The target was a flagellar protein from unclassified Candidatus Margulisiibacteriota.

Target sequence: MKEDAIISAAQRIAAERIGISGPKQKQAVPRGEFENSLRRTLQDADMGLEFSSHAIDRLQKRNLTVSAEQLSRLNNAVNKASDKGAKESLIMVDNLAMIVSITNRKVITAMDVAGMKENVITNIDSAVIS

Starting minibinder sequence: PPSLSREEKLIRIQELAAEMRKIMKKLGLSEMILVDPDGRVVLIVDEDGRPIIDEEDVDLDSIIRGLEALVSFSDEELEEALREKLNQ

This is the structural model for those sequences.
């Protein structure tokens, strides 16, 4: 719930700042706004997890979103991998497969899972901004 | 096809984990981890391709679907991911 709101808030903020381009149209979140919202989400949840520029670029280019709830699940998986002494792992959360440096707690890249190629939802409606 | 028995599902998971090992080796990764909607780690595939089911009462069908999706990555996707990993 709160986790979904954080990613949705990033979309709302971006749509609000653009303001003019998209009555009823889908809007791409500006890259800097998406990255800032993601970073804030990770800081607010006290996660020591970050995303590389490449991972953020792939998420943006593929119109993939990562909810705060998905970030929480990813963080739990990173903690478990760390407890086992892993250094780099492939972690799958829902339709996202992420290569993660466990030692640096950094998502190196993200891939959308085959067979779900049309399950990417990028239509966070500007109506959510209310 | 008809639903698999629990034993048949475990065998299928072992087969898929062996396929996953090939992908992990190409990517230079020591493990693969699946997470369920509740935030639990439900499967780990170690570097030898052995599936480790960490939780009781896990949904084996979900694990099979997750593994089937992962082993379906194209060579292009895997090569791009490897390049990004190496370039960090």
């Amino acid at each position: 719930m709160k986790e979904d709101a954080i990613i949705s808030a990033a979309q709302r903020i971006a749509a609000e700042r653009i303001g003019i381009s998209g009555p009823k149209q889908k809007q791409a979140v500006p890259r800097g706004e998406f990255e800032n919202s993601l970073r804030r989400t990770l800081q607010d949840a006290d996660m020591g997890l970050e995303f590389s520029s490449h991972a953020i670029d792939r998420l943006q280019k593929r119109n993939l979103t990562v909810s705060a709830e998905q970030l929480s699940r990813l963080n739990n998986a990173v903690n478990k991998a760390s407890d086992k002494g892993a250094k780099e792992s492939l972690i799958m959360v829902d339709n996202l497969a992420m290569i993660v440096s466990i030692t640096n707690r950094k998502v190196i890249t993200a891939m959308d899972v085959a067979g779900m190629k049309e399950n990417v939802i990028t239509n966070i409606d500007s109506a959510v901004i209310s | 096809p008809p639903s698999l028995s629990r034993e048949e599902k475990l065998i299928r998971i072992q087969e898929l984990a062996a396929e996953m090992r090939k992908i992990m080796k190409k990517l230079g990764l020591s493990e693969m981890i699946l997470v369920d909607p509740d935030g639990r780690v439900v499967l780990i595939v170690d570097e030898d391709g052995r599936p480790i089911i960490d939780e009781e009462d896990v949904d084996l069908d979900s694990i099979i679907r997750g593994l089937e999706a992962l082993v379906s990555f194209s060579d292009e996707e895997l090569e791009e991911a490897l390049r990004e990993k190496l370039n960090q």

All structures and binding effects described here were computed, and none was measured in an experiment.

## Candidate 1: positions 38, 70, 85 and 88

With lysine in place of Asp38, valine in place of both Leu70 and Lys85, and asparagine in place of Gln88, predicted binding fell far behind that of the starting design, which remained the template for further substitutions. The candidate could not be placed reliably on the target. In the template, Leu70 lay against target Met92, while Lys85 formed a salt bridge with target Glu88 and touched target Ile99. Short, uncharged valines may have sacrificed these contacts.

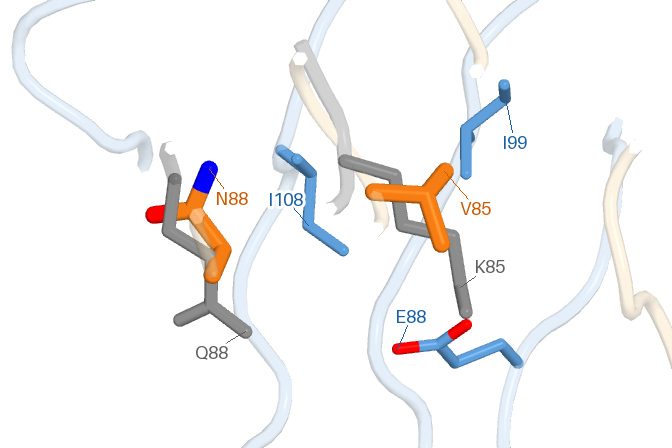
Valine in place of Lys85 and asparagine in place of Gln88 near target Glu88, Ile99 and Ile108, with old side chains gray, new ones orange and target residues blue. Throughout, dashed lines are the polar contacts of just the one model drawn; the text goes by what most predictions agree on, which may be fewer bonds.

## Candidate 2: position 30

Aspartate in place of Ser30 versus the template: much stronger predicted binding. Serine had hydrogen-bonded to the backbone of target Glu88. Aspartate bonded to the backbones of both target Lys87 and Glu88, rested against that lysine and added a backbone-to-backbone bond with the glutamate. Its carboxylate probably suited the loop's backbone NH groups, outweighing some packing lost elsewhere. This candidate became the template.

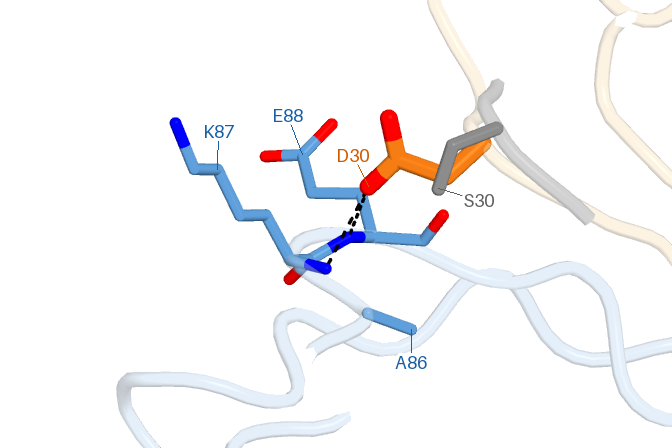
Aspartate in place of Ser30 beside target Ala86, Lys87 and Glu88.

## Candidate 3: positions 29, 34, 44 and 80

Consider arginine in place of Leu29, phenylalanine in place of Leu34, glutamate in place of Ile44 and aspartate in place of Glu80. Modelled affinity dropped far below the template's, and no dependable binding arrangement emerged. Binder Leu29 had nestled against target Glu88, Leu90 and Ile99, a largely nonpolar site where a charge could be costly to bury. Binder Leu34 and Ile44 had also made contacts, so the cause remained uncertain.

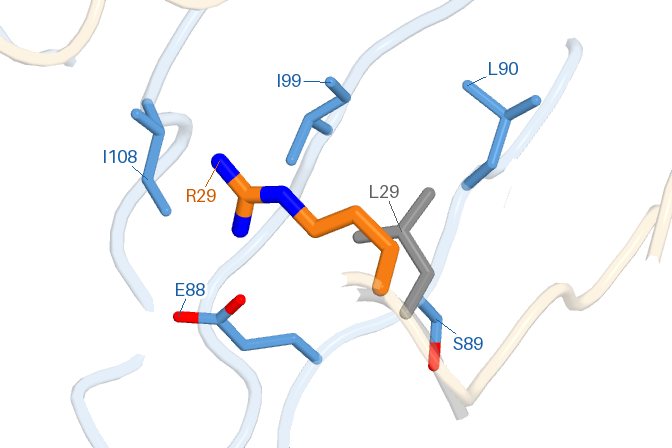
Arginine in place of Leu29, overlaid on the template's pose near target Glu88, Leu90 and Ile99.

## Candidate 4: positions 4, 66, 73 and 84

Here is what methionine in place of Leu4, leucine in place of Phe73 and alanine in place of both Gly66 and Glu84 did: they raised predicted affinity. Binder Ala66 packed against target Met92, which glycine had only grazed, and alanine generally favors a helix. Binder Leu73 kept only target Met111 from the ring's broader footprint, Ala84 gave up a salt bridge to target Arg58, and Met4 made no lasting contact. No substitution could be credited alone, and all four entered the template.

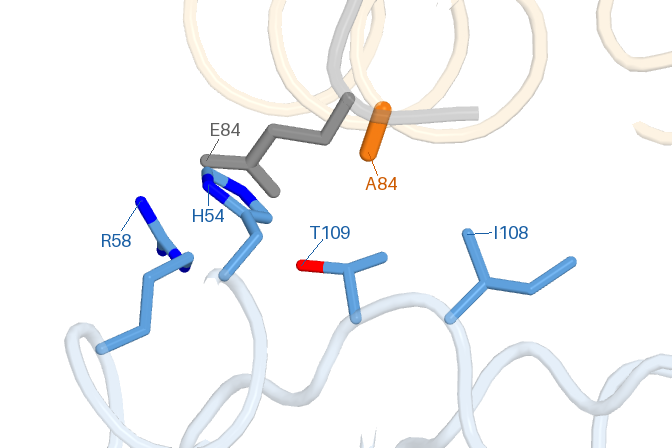
Alanine in place of Glu84 near target His54, Arg58 and Thr109.

## Candidate 5: positions 35, 70, 74 and 85

With tryptophan in place of Val35, serine in place of Leu70, glutamine in place of Ser74 and tyrosine in place of Lys85, computed binding trailed the template's by a wide margin. The modelled complex was too uncertain to interpret. Tryptophan may have crowded the space binder Val35 occupied beside target Arg73 and Val93, while small, polar serine could hardly replace leucine against target Leu90 and Met92.

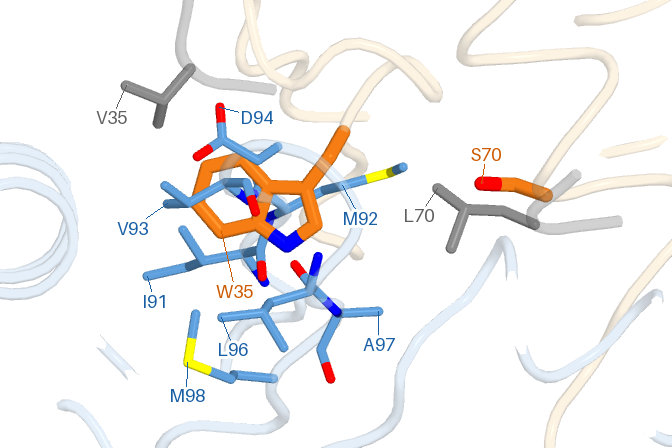
Tryptophan in place of Val35 and serine in place of Leu70, overlaid on the template's pose near target Met92, Val93 and Ala97.

## Candidate 6: positions 34, 35 and 73

Isoleucine in place of Leu34, leucine in place of Val35 and tyrosine in place of Leu73 versus the template: much weaker predicted binding. Binder Ile34 still met target Met92, and Tyr73 added a hydrogen bond to the backbone of target Asp112. However, binder Leu35 traded target Val93 for Ala77, and binder Ile44 lost target Lys84. The binder strand may have been sensitive to side-chain shape even when the chemistry stayed hydrophobic.

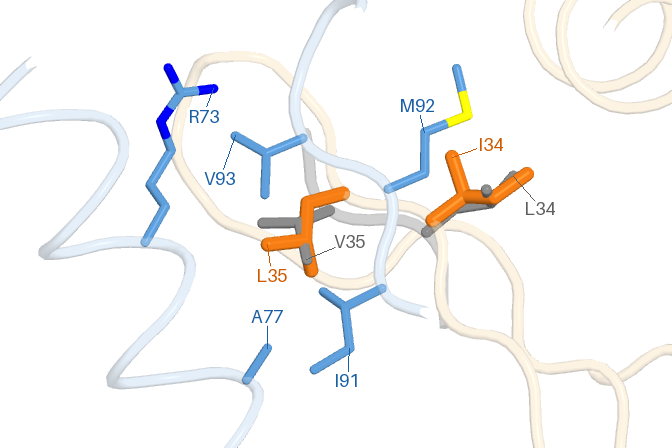
Leucine in place of Val35 and isoleucine in place of Leu34 near target Arg73, Ala77, Met92 and Val93.

## Candidate 7: positions 29, 39, 69 and 77

Consider methionine in place of Leu29, lysine in place of Gly39, leucine in place of Ala69 and glutamine in place of Glu77. Expected affinity was lower than the template's. Binder Met29 added contacts with target Ser89 and Ile99, and Lys39 reached target Glu69 and Arg73. Yet neutral Gln77 forfeited salt bridges to target Arg58 and Arg62, and binder Glu31 lost its hydrogen bond to target Ser89. These polar losses may have outweighed the extra packing.

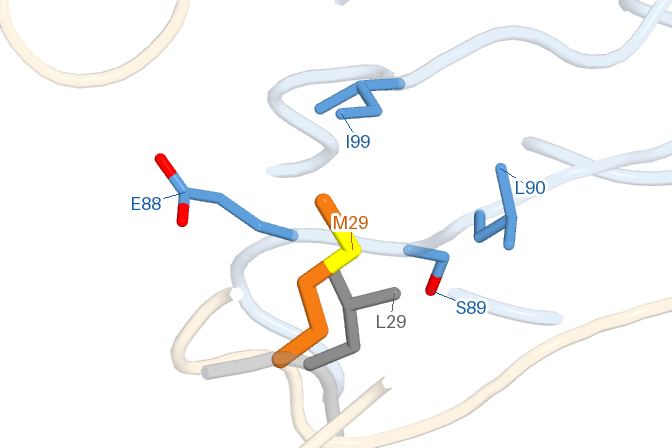
Methionine in place of Leu29 among target Glu88, Ser89, Leu90 and Ile99.

## Candidate 8: positions 29, 30 and 73

Putting isoleucine in place of Leu29, glutamate in place of Asp30 and glycine in place of Leu73 sharply lowered predicted affinity relative to the template. No trustworthy complex was obtained. Glutamate kept the charge, but its extra carbon may have misaligned the bonds to the target's Lys87 and Glu88 backbone. Glycine also left no side chain to cover target Met111.

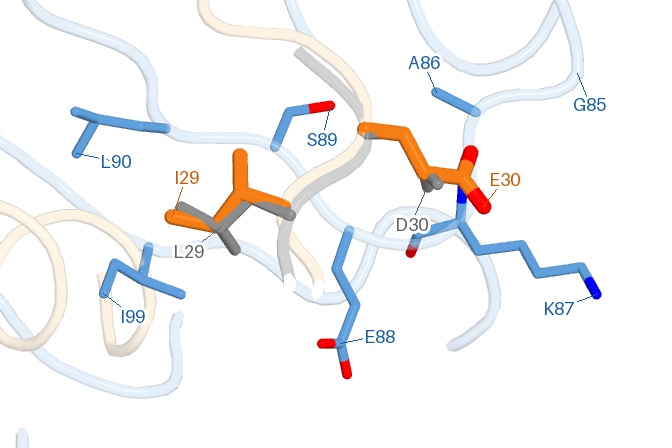
Glutamate in place of Asp30 and isoleucine in place of Leu29, overlaid on the template's pose near target Lys87, Glu88 and Leu90.

## Candidate 9: positions 27, 30, 32 and 70

With tryptophan in place of Leu27, phenylalanine in place of both Asp30 and Met32, and methionine in place of Leu70, modelled binding fell far short of the template's. The new residues at 27, 32 and 70 covered more of the hydrophobic face around target Leu90 and Met92. Binder Phe30, however, retained only the backbone-to-backbone bond with target Glu88. Broader packing apparently did not compensate for losing aspartate's bonds, though the added bulk could itself have caused strain.

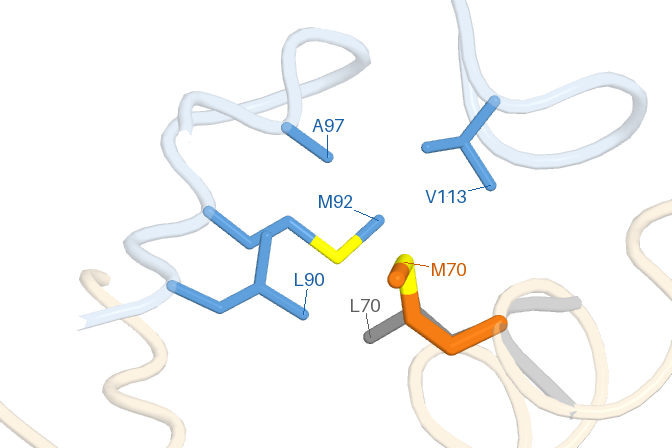
Methionine in place of Leu70 near target Leu90, Met92, Ala97 and Val113, with the template overlaid on the new pose.

## Candidate 10: positions 24, 72 and 82

Leucine in place of Met24, glycine in place of Ser72 and lysine in place of Leu82 versus the template: stronger predicted binding. None of the old residues had steadily touched the target, and of the new ones only Leu24 brushed target Leu90. Binder Leu29 regained target Ile99, while Glu31 lost target Ala86. These small shifts did not clearly explain the gain. All three substitutions joined the template.

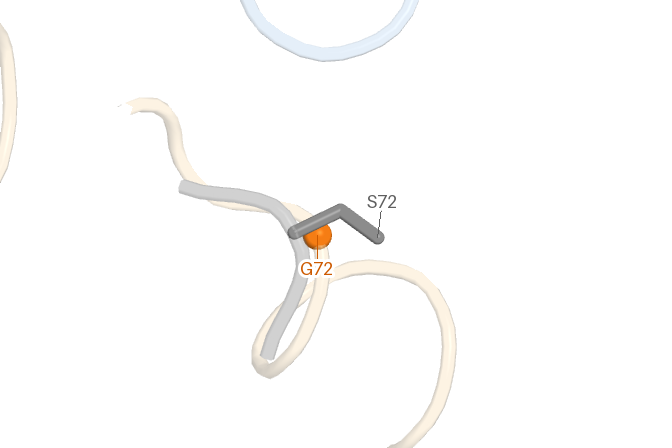
Glycine in place of Ser72, with no target residue near enough to draw.

## Candidate 11: position 24

Consider isoleucine in place of Leu24. Computed affinity stayed about level with that of the template, which was kept. The glancing contact with target Leu90 disappeared, while binder Asp30 touched target Ala86 and binder Asp54 formed a salt bridge with target Lys80. Either branched side chain seemed acceptable at this peripheral helix position.

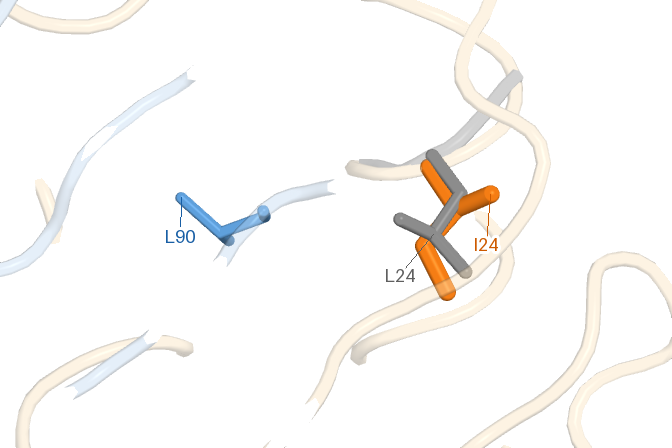
Isoleucine in place of Leu24, shown with target Leu90.

## Candidate 12: position 72

Here is what isoleucine in place of Gly72 did: it left predicted affinity essentially unchanged. Neither residue engaged the target steadily, which probably explained why such different sizes were tolerated. A new hydrogen bond from binder Glu80 to target Thr109 brought no evident benefit, and the template kept glycine.

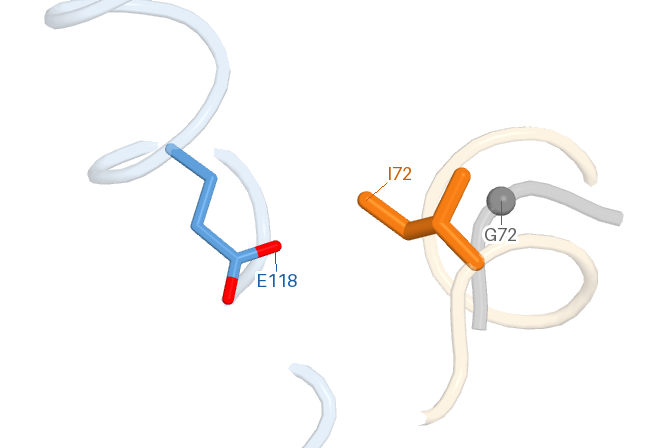
Isoleucine in place of Gly72, shown with target Glu118.

## Candidate 13: positions 33, 41, 84 and 85

With threonine in place of Ile33, leucine in place of Val41, asparagine in place of Ala84 and arginine in place of Lys85, expected binding lagged far behind the template's. Binder Thr33 preserved the backbone bonds to target Leu90 and Met92 but lost the packing against target Ile91. Binder Asn84 hydrogen-bonded to target His54 but left target Thr109, and binder Glu80 also lost packing. Since Leu41 and Arg85 kept their predecessors' partners, the substitutions at 33 and 84 seemed likelier causes.

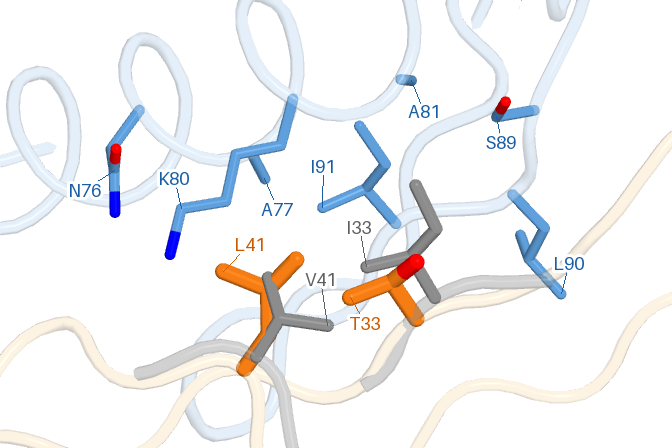
Threonine in place of Ile33 and leucine in place of Val41 near target Ala77, Lys80 and Ile91.

## Candidate 14: positions 29, 37 and 84

Isoleucine in place of Leu29, arginine in place of Pro37 and glutamine in place of Ala84 versus the template: far weaker modelled binding. Binder Ile29 gained target Ser89 but lost target Glu88 and Leu90, perhaps because isoleucine branches closer to the backbone. Arg37, like the proline, only skimmed the target. Binder Gln84 bonded to target His54, while Glu80 lost packing against target Arg58.

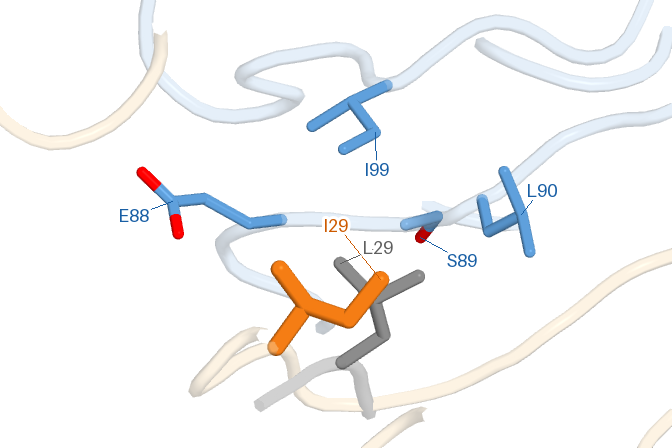
Isoleucine in place of Leu29 near target Glu88, Ser89, Leu90 and Ile99.

## Candidate 15: positions 27, 29, 70 and 80

Consider glycine in place of Leu27, valine in place of Leu29, phenylalanine in place of Leu70 and aspartate in place of Glu80. Relative to the template, predicted affinity was greatly reduced. Binder Phe70 added target Ala97 and Val113, and Asp80 kept the salt bridge to target Arg58. However, Val29 exchanged target Glu88 for Ser89, and binder Ala84 lost target Thr109. The contacts alone hardly explained so large a drop, and glycine may also have destabilized the binder's first helix.

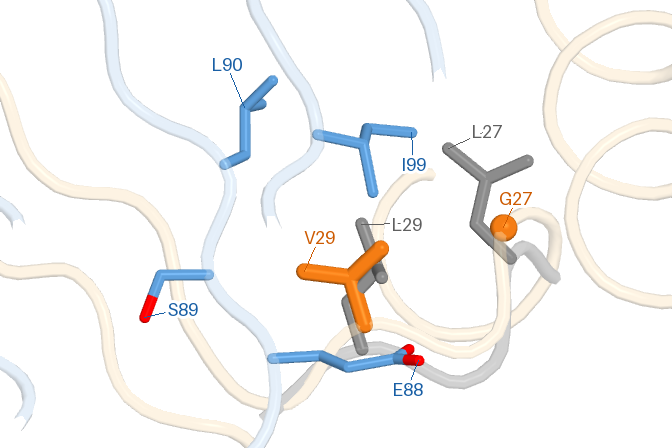
Valine in place of Leu29 and glycine in place of Leu27 near target Glu88, Leu90 and Ile99, with the template overlaid on the new pose.

## Candidate 16: position 36

Putting proline in place of Asp36 lowered computed affinity relative to the template. This loop residue's backbone bond to target Arg73 survived, and binder Asp54 gained a salt bridge with target Lys80, so the contacts did not account for the decline. Proline may have constrained the loop unfavorably.

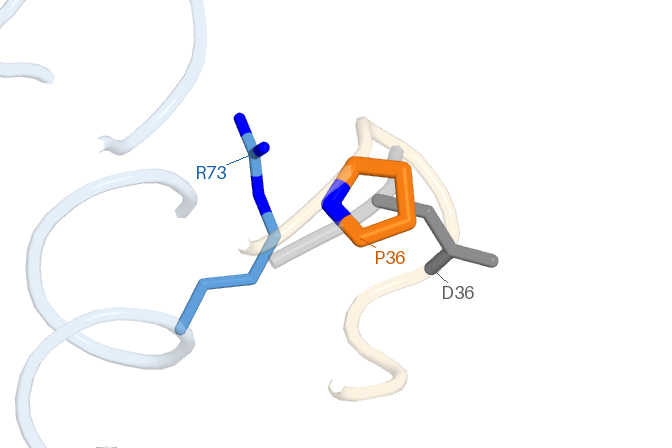
Proline in place of Asp36 beside target Arg73.

## What the predictions favored

Candidate 10 was the best design, with far stronger predicted binding than the start and a confidently modelled interface. Its accumulated substitutions gave it Met4, Leu24, Asp30, Ala66, Gly72, Leu73, Lys82 and Ala84.

Final sequence: PPSMSREEKLIRIQELAAEMRKILKKLGLDEMILVDPDGRVVLIVDEDGRPIIDEEDVDLDSIIRALEALVGLSDEELEEAKRAKLNQ

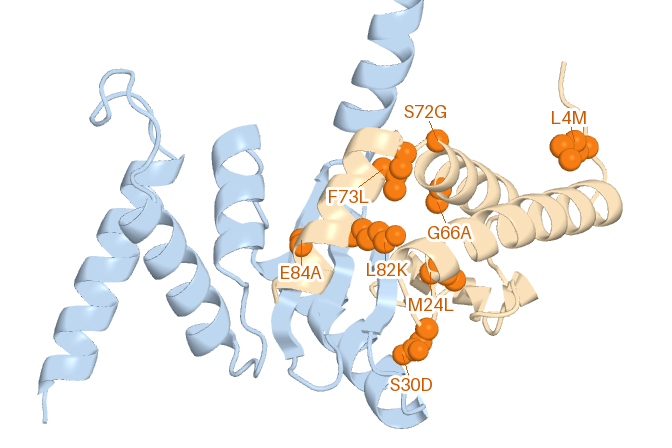
The final complex, with the target pale blue, the binder pale orange and side chains that differ from the start as orange spheres.

The predictions favored a binder whose residues 31 to 35 paired with the target strand through backbone bonds to Leu90 and Met92, with moderately sized hydrophobic side chains at 32 to 35. Just before this segment, they favored leucine at 29 and aspartate at 30, whose short carboxylate met the backbone of target Lys87 and Glu88. That aspartate was the only gain traced to a single substitution.

The preferred binder also covered target Leu90, Met92, Met111 and Val113 with aliphatic residues at 66, 69, 70, 73 and 81, and kept position 84 small. Its third helix supplied complementary charges: Glu77 and Glu80 for target Arg62 and Arg58, and Lys85 for target Glu88. Binder positions 24 and 72 tolerated isoleucine.

The predictions disfavored proline at 36, along with every combination that replaced binder Leu29, Asp30, Leu70, Lys85 or residues 32 to 35, although those individual effects were not isolated. On this target, they favored preserving the strand pairing, loop hydrogen bonds and salt bridges over adding bulk to touch more surface.